# Editing a nanobody against a Helicobacter DUF3343 protein

Our target was a DUF3343 domain-containing protein from Helicobacter, and the sequence we used may be just one domain of it. The site we examined combined the face of a helix with neighbouring strands and loops.

The target sequence was: MLFRGYCIFKSTSEAFETGRVLGSPSFKEFGLVFEYCPAPREYSNDCTLALYFESIDETYTPQDIQSLHTRLDSQLTAKNCTCKLVIL

The starting nanobody, a VHH, was: QVQLQESGGGLVQAGGSLRLSCAASGRTISNFAMGWYRQAPGKEREFVATIPDDSFTIYADSVKGRFTISRDNAKNTVYLQMNSLKPEDTAVYYCAAADIRGRGRIFFPEDFYDYWGQGTQVTVSS

Predicted starting complex, target first:
């Protein structure tokens, strides 16, 4: 299965900074493609801009997805990117 | 080719309002993401607002709730309604356009935009 989801932001500044951080060399190990998009309706109260991502690798198990979620959240937090991850 | 011409800039007191217009020519803007950027003296150009299509708008945090971007595709024109103006809003305001046909990624850094206007000065006095 794909590792895919949304980054949900409280502000446009967070969205732009997180996009820059996700594009940095230290995040290439996740093998993600991403694009800015409208936030899903249930997550658009604070910021209407979200960032959709998905992995190039589609062979992940549910356990892999949970591990990737935890690791991505931890590494974004270490970069002061406090977005909410919504895993699909 | 797209040519962009801004108008509506001027001097206004803090708390006041201005409406900027950006008239496009050469091609229709219906398939374009349209945006506003501004540059204060000695600073880098910064994002203000974008309207990638008729249903989606994005604002810089510093202008949310005060500024409204809109477009009139029939008049080939984009607007920036600026309310509750502050001295910090003093800058040259630039209109920008990018062709988005084909559903490419939407980036809102300034290098996403291919076409730029000459700018219009907005000065907010205290």

On the target, the helix presented T12, A15, F16, G19 and R20, while the strands supplied V33 through P38, along with L49. We numbered each chain sequentially, without an antibody scheme. Every structure here was computed, and every verdict on binding came from those models rather than from an experiment.

A script chose the edits and applied them to the best design so far, which we called the incumbent. The first incumbent, the starting nanobody, could not be placed reliably on the target.

## P109->F and D111->E

We began in the binder's CDR3, where P109 became an aromatic ring and the acidic D111 grew by one carbon. Neither original residue had contacts we could trust. Predicted affinity was lower than the incumbent's. The variant's placement was also uncertain, so the structure offered no explanation.

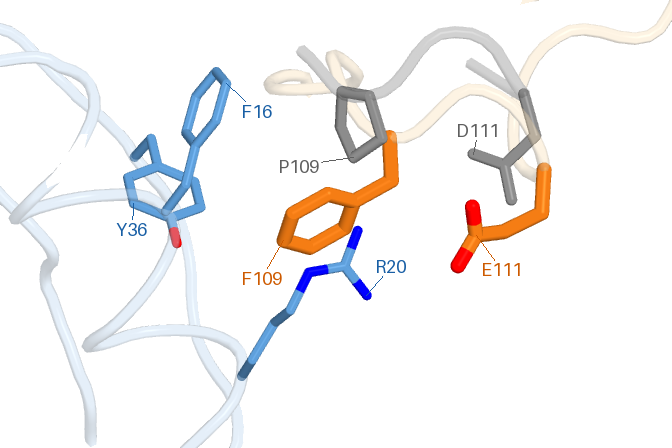
Binder edits P109->F and D111->E with target F16, R20 and Y36, showing old side chains in gray, new ones in orange and target residues in blue. The close-ups each come from a single predicted structure, whose polar contacts are dashed; a bond that most other predictions lack is treated as absent in the text.

## T57->N and F108->H

Next, T57 in CDR2 became an amide and F108 in CDR3 became the more polar histidine. Neither had known partners on the target. Together, the edits were expected to reduce affinity. No dependable binding mode emerged, and we could not separate their effects.

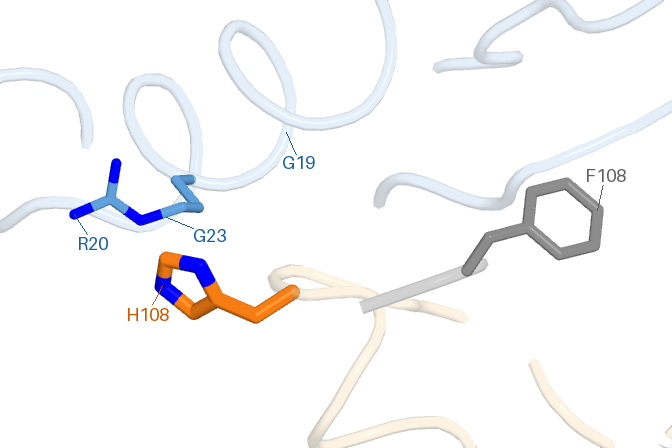
Binder edit F108->H with target G19, R20 and G23.

## I106->N, F107->M and F108->V

Three consecutive hydrophobic CDR3 residues, all without assigned contacts, changed at once: I106 turned polar, and F107 and F108 lost their rings. Predicted affinity came out lower. Losing nonpolar surface may have mattered, but there was no trustworthy interface on which to check that idea.

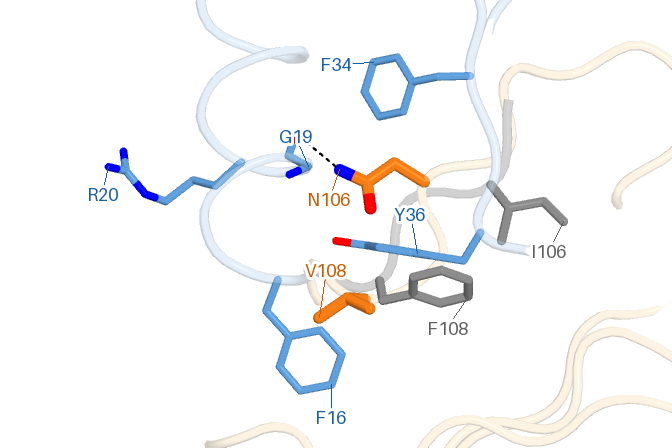
Binder edits I106->N and F108->V with target F16, G19, R20, F34 and Y36.

## F56->Y

This variant added a hydroxyl to the ring of F56 in CDR2, whose position against the target was undefined. The edit was expected to reduce affinity. The model left the tyrosine's partners just as unclear, and the reason stayed open.

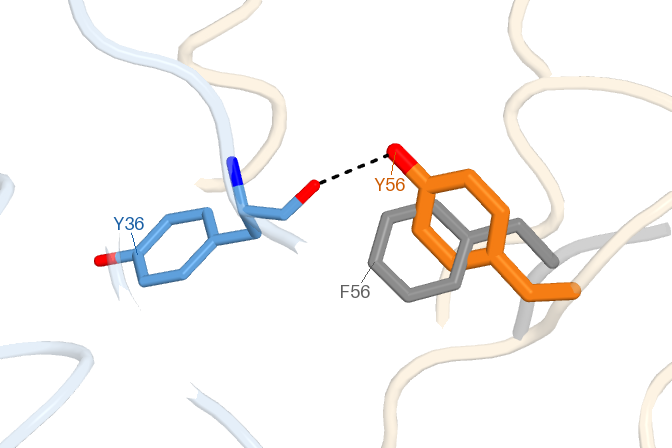
Binder edit F56->Y with target Y36.

## F107->M

Here binder F107, still without known contacts, became a flexible methionine on its own. Predicted affinity was lower. That hinted at some value in the rigid ring, although the complex was too uncertain to show why.

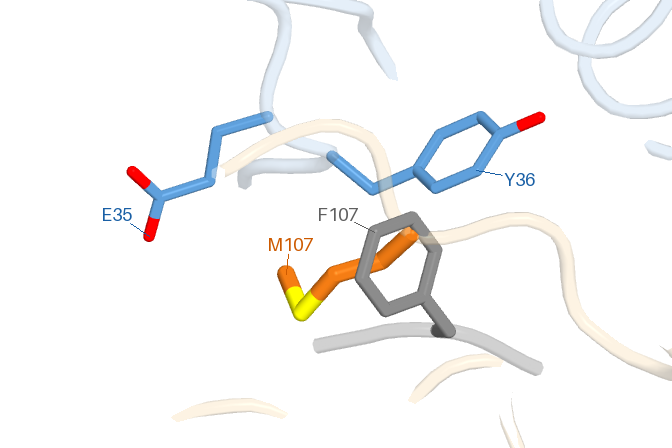
Binder edit F107->M with target E35 and Y36.

## F56->E

Back in CDR2, a negatively charged glutamate replaced the unplaced ring of F56. The variant had lower predicted affinity than the incumbent. Burying a charge is generally costly, but we could not tell whether this one was buried.

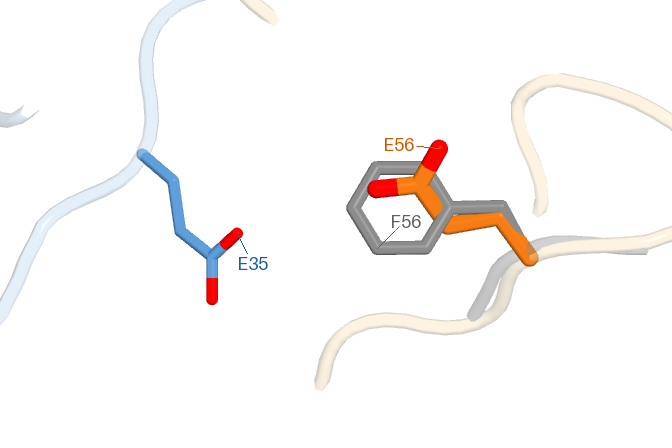
Binder edit F56->E with target E35.

## I106->G, F108->L and D111->E

In CDR3, I106 lost its side chain, F108 became aliphatic and D111 was lengthened. None had established partners. The combination was expected to reduce affinity. With three edits and no settled orientation, we could not blame any single change.

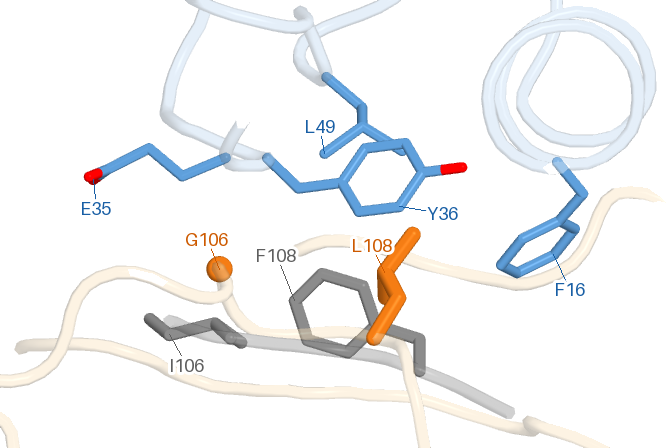
Binder edits F108->L and I106->G with target F16, E35, Y36 and L49.

## F56->M and Y59->W

Two CDR2 aromatics with unknown contacts changed together, F56 to the slimmer methionine and Y59 to the bulkier tryptophan. Predicted affinity was lower, and the doubtful placement gave us no structural reason.

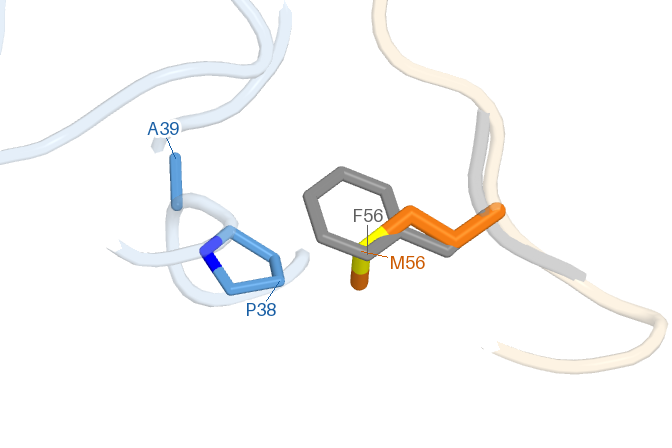
Binder edit F56->M with target P38 and A39.

## F56->S

Binder F56, its partners still undefined, became a small, polar serine. This edit was expected to reduce affinity, and it yielded no reliable complex. Tyrosine, glutamate and serine had now each fallen short alone, suggesting a preference for a large, wholly nonpolar side chain there.

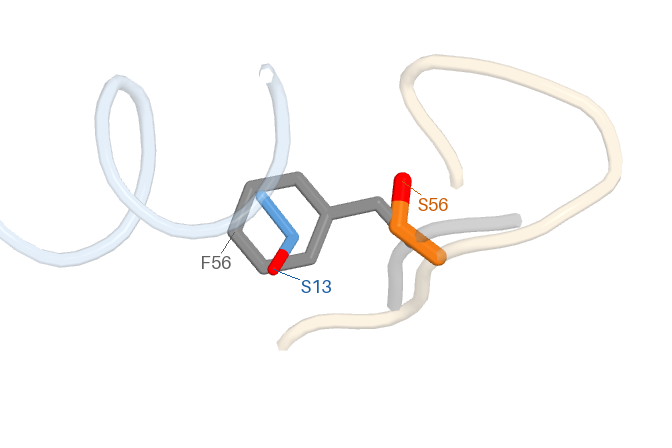
Binder edit F56->S with target S13.

## D54->E, F108->L and P109->F

Still on the starting nanobody, D54 in CDR2 was lengthened, while F108 and P109 in CDR3 became leucine and phenylalanine. We had no dependable contacts for the old residues. Predicted affinity was higher, and this variant became the incumbent, carrying all three edits forward.

Now we had an interface to read. Binder L108 rested against target A15, F16 and Y36, bridging helix and strand. Binder F109 lay along target F16, G19 and R20, where the glycine's lack of a side chain plausibly left room for a ring. Binder E54 made no consistent contact.

Both CDR3 edits had appeared separately in unsuccessful variants. They may have needed each other, or their earlier companions may have masked a benefit. We also could not exclude a contribution from binder E54.

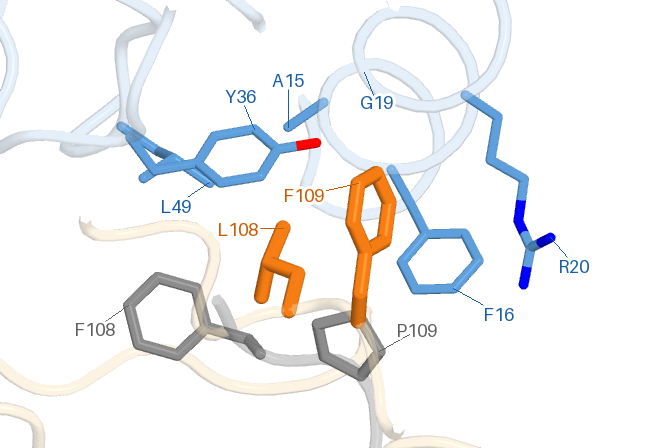
Binder edits F108->L and P109->F with target A15, F16, G19, R20, Y36 and L49.

## I58->W and R105->I

In CDR2, I58, which had touched target L49, became tryptophan. In CDR3, isoleucine replaced R105, which had leaned on target E35 and shared a backbone-to-backbone hydrogen bond with target Y36.

Predicted affinity was far lower, and the defined binding mode disappeared. Tryptophan may have crowded target L49, or isoleucine may have been a poor neighbour for the acidic E35. A backbone bond does not require arginine, but a branched replacement could have disturbed its geometry.

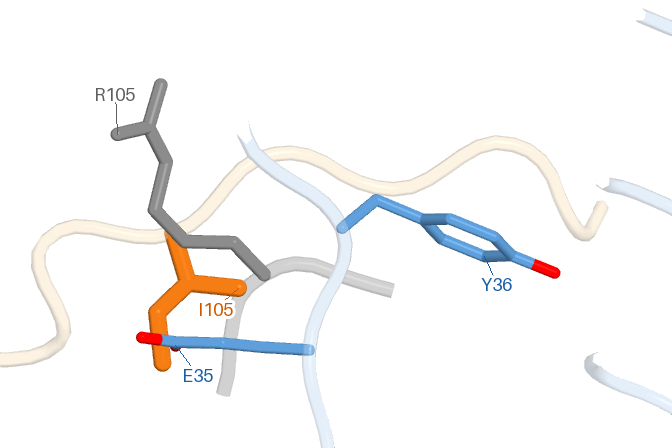
Binder edit R105->I with target E35 and Y36.

## F56->G, R105->K and F109->Y

Binder F56, which had covered target C37 and P38, became glycine. Binder R105, beside target E35, kept its charge as lysine, and binder F109 gained a hydroxyl where it met target F16, G19 and R20.

These edits were expected to reduce affinity sharply, and the nanobody could no longer be placed with confidence. Removing the ring at 56 probably sacrificed packing, and the hydroxyl may have fitted poorly against the helix, but none of the three edits was isolated.

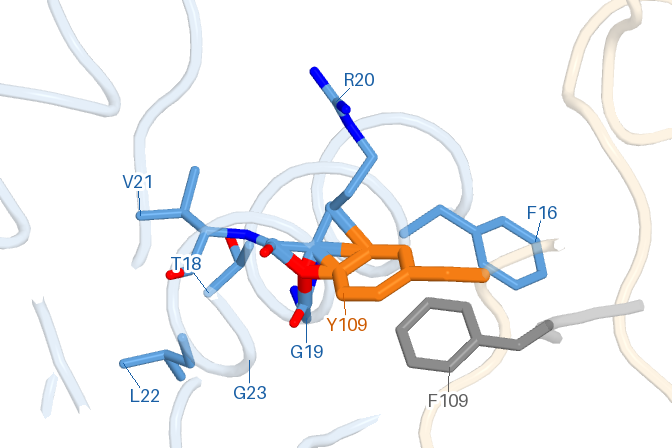
Binder edit F109->Y with target F16 and T18 through G23.

## D53->Y and G104->Y

Two tyrosines went in together. One replaced D53 in CDR2, which had no regular partner, and the other replaced G104 in CDR3, which only grazed target E35. Predicted affinity was far higher, and both edits passed into the new incumbent.

Binder Y104 lay against target V33 and E35, while binder Y53 just brushed target Y36 and P38. Unedited residues gained contacts too: binder I106 and F109 reached target F34, and binder F107 reached target L49. Alternate side chains on a strand point the same way, so target V33 and E35 likely offered a shared surface for a broad ring, helping CDR3 settle alongside. The contacts pointed toward Y104, but the result belonged to the pair.

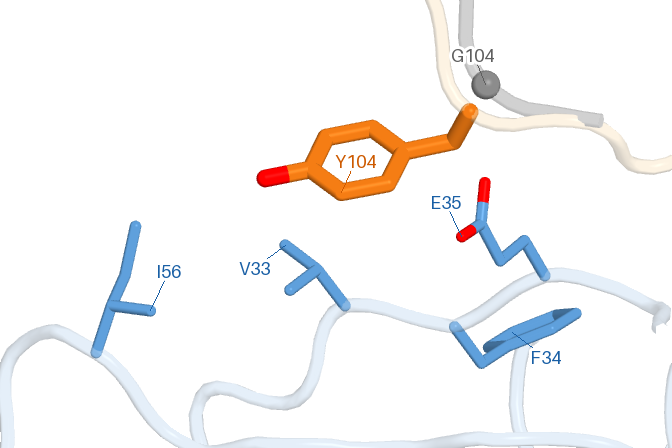
Binder edit G104->Y with target V33, F34, E35 and I56.

## I106->G

This edit removed the side chain of binder I106, which had nestled against target F34. It was expected to reduce affinity greatly.

The glycine held no lasting contact, and the effects spread. Binder Y104 left target V33, and binder R105 lost its backbone hydrogen bond to target E35 while picking up target F34. Framework F47 shifted from target T12 to F16. We inferred that isoleucine both supplied hydrophobic contact and kept the loop aligned, which flexible glycine could not do.

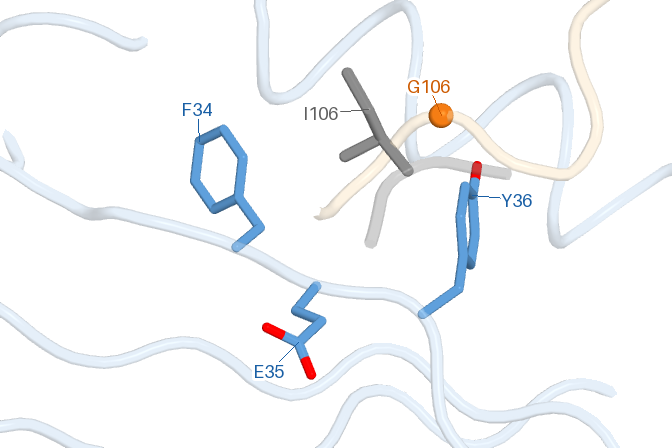
Binder edit I106->G with target F34, E35 and Y36.

## F56->V, R103->K and L108->W

Binder F56, on target C37 and P38, shrank to valine. In CDR3, R103, which had only skimmed target E35, became lysine, and L108, seated among target T12, A15, F16 and Y36, grew to tryptophan.

The variant had much lower predicted affinity and no credible placement. Tryptophan may have overfilled the space between helix and strand, and valine may have lacked the reach of a ring, though the individual effects remained unresolved.

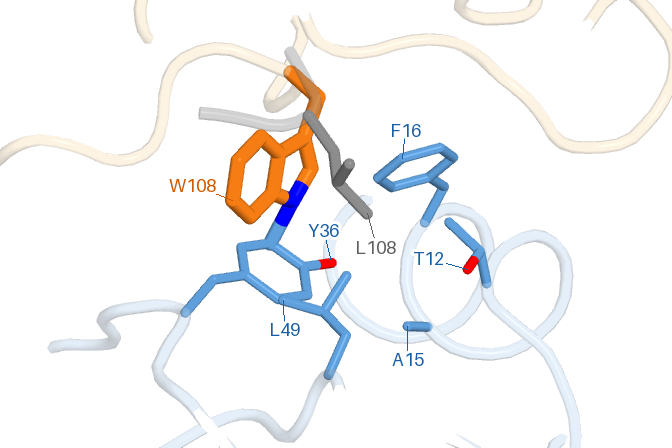
Binder edit L108->W with target T12, A15, F16, Y36 and L49.

## L108->H

Binder L108 then changed alone, bringing histidine to its seat among target T12, A15, F16 and Y36. Predicted affinity was far lower, and the orientation became uncertain. This time we could assign the loss to one position. A flat, polar ring probably suited this largely nonpolar hollow less well than a branched hydrocarbon did.

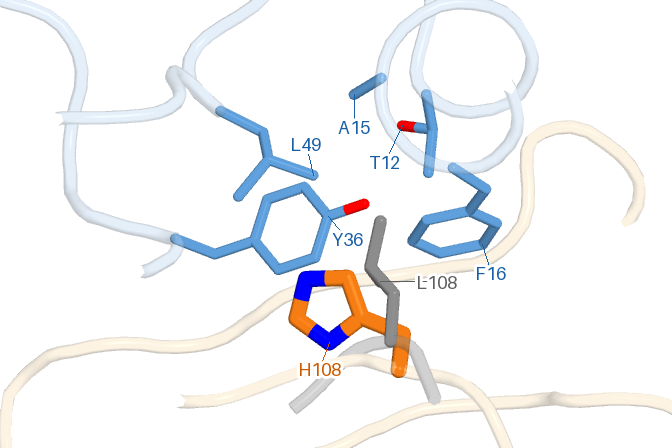
Binder edit L108->H with target T12, A15, F16, Y36 and L49.

## F56->N, I106->R and F107->Y

Three hydrophobic binder residues took on polar groups. F56, against target C37 and P38, became an amide; I106, against target F34, became positively charged; and F107, against target Y36 and L49, gained a hydroxyl.

The set was expected to reduce affinity substantially, and no reliable contacts remained to inspect. One plausible cost was stripping water from polar groups without offering them new partners, but we could not apportion it.

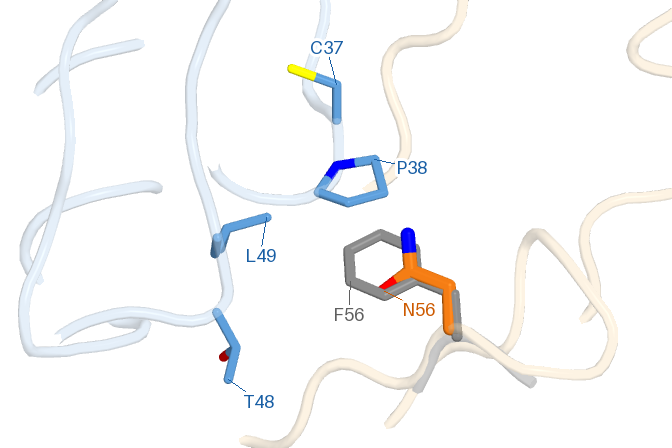
Binder edit F56->N with target C37, P38, T48 and L49.

## D111->E

In CDR3, D111, which had no persistent contact with the target, was extended by one methylene with its charge unchanged. The edit was expected to enhance affinity, and the variant became the incumbent.

Binder E111 formed a salt bridge with target R20, presumably thanks to its longer reach. Binder Y53 also settled onto target P38, and binder F109 added target Y36. The same edit had appeared in two unsuccessful combinations on the starting nanobody. Its benefit may have required an already positioned loop, or the accompanying edits may have outweighed it.

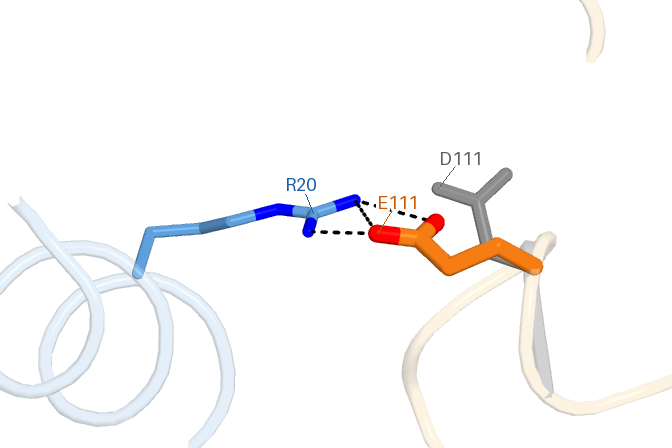
Binder edit D111->E with target R20.

## The design with D53->Y, D54->E, G104->Y, F108->L, P109->F and D111->E

That incumbent was the best design overall, with far higher predicted affinity than the start and a confidently modelled interface.

Its sequence was: QVQLQESGGGLVQAGGSLRLSCAASGRTISNFAMGWYRQAPGKEREFVATIPYESFTIYADSVKGRFTISRDNAKNTVYLQMNSLKPEDTAVYYCAAADIRGRYRIFLFEEFYDYWGQGTQVTVSS

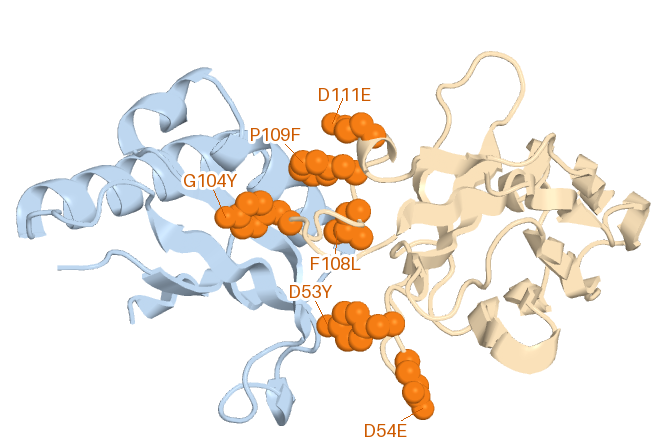
The whole final complex, with the target in pale blue, the binder in pale orange and side chains that differ from the start as orange spheres.

So what did this target want from a binder? The predictions favored a hydrophobic stretch of CDR3 spanning helix and strands. That meant a branched I106 on target F34, an aromatic F107 on target Y36 and L49, a compact L108 between target F16 and Y36, and the ring of F109 over target G19. Flanking that stretch, they favored an aromatic Y104 on target V33 and E35, an R105 whose backbone bonded to target E35 and Y36, and an acid at 111 long enough to reach target R20.

In CDR2, the favored design kept nonpolar F56 on target C37, P38 and L49, supported by binder I58 on L49 and binder Y53 on P38. Binder Y59 and framework F47 and D61 gathered around target T12, with Y59 and D61 supplying hydrogen bonds, although none of these three was tested alone.

The predictions argued against glycine at binder position 106, histidine at 108 and polar replacements at 56. More tentatively, because the edits came in groups, they disfavored tryptophan at 58 or 108, replacing R105, and adding polarity at 106, 107 or 109. Overall, they favored closely fitted nonpolar side chains at the centre of the site, with a complementary charge at its edge.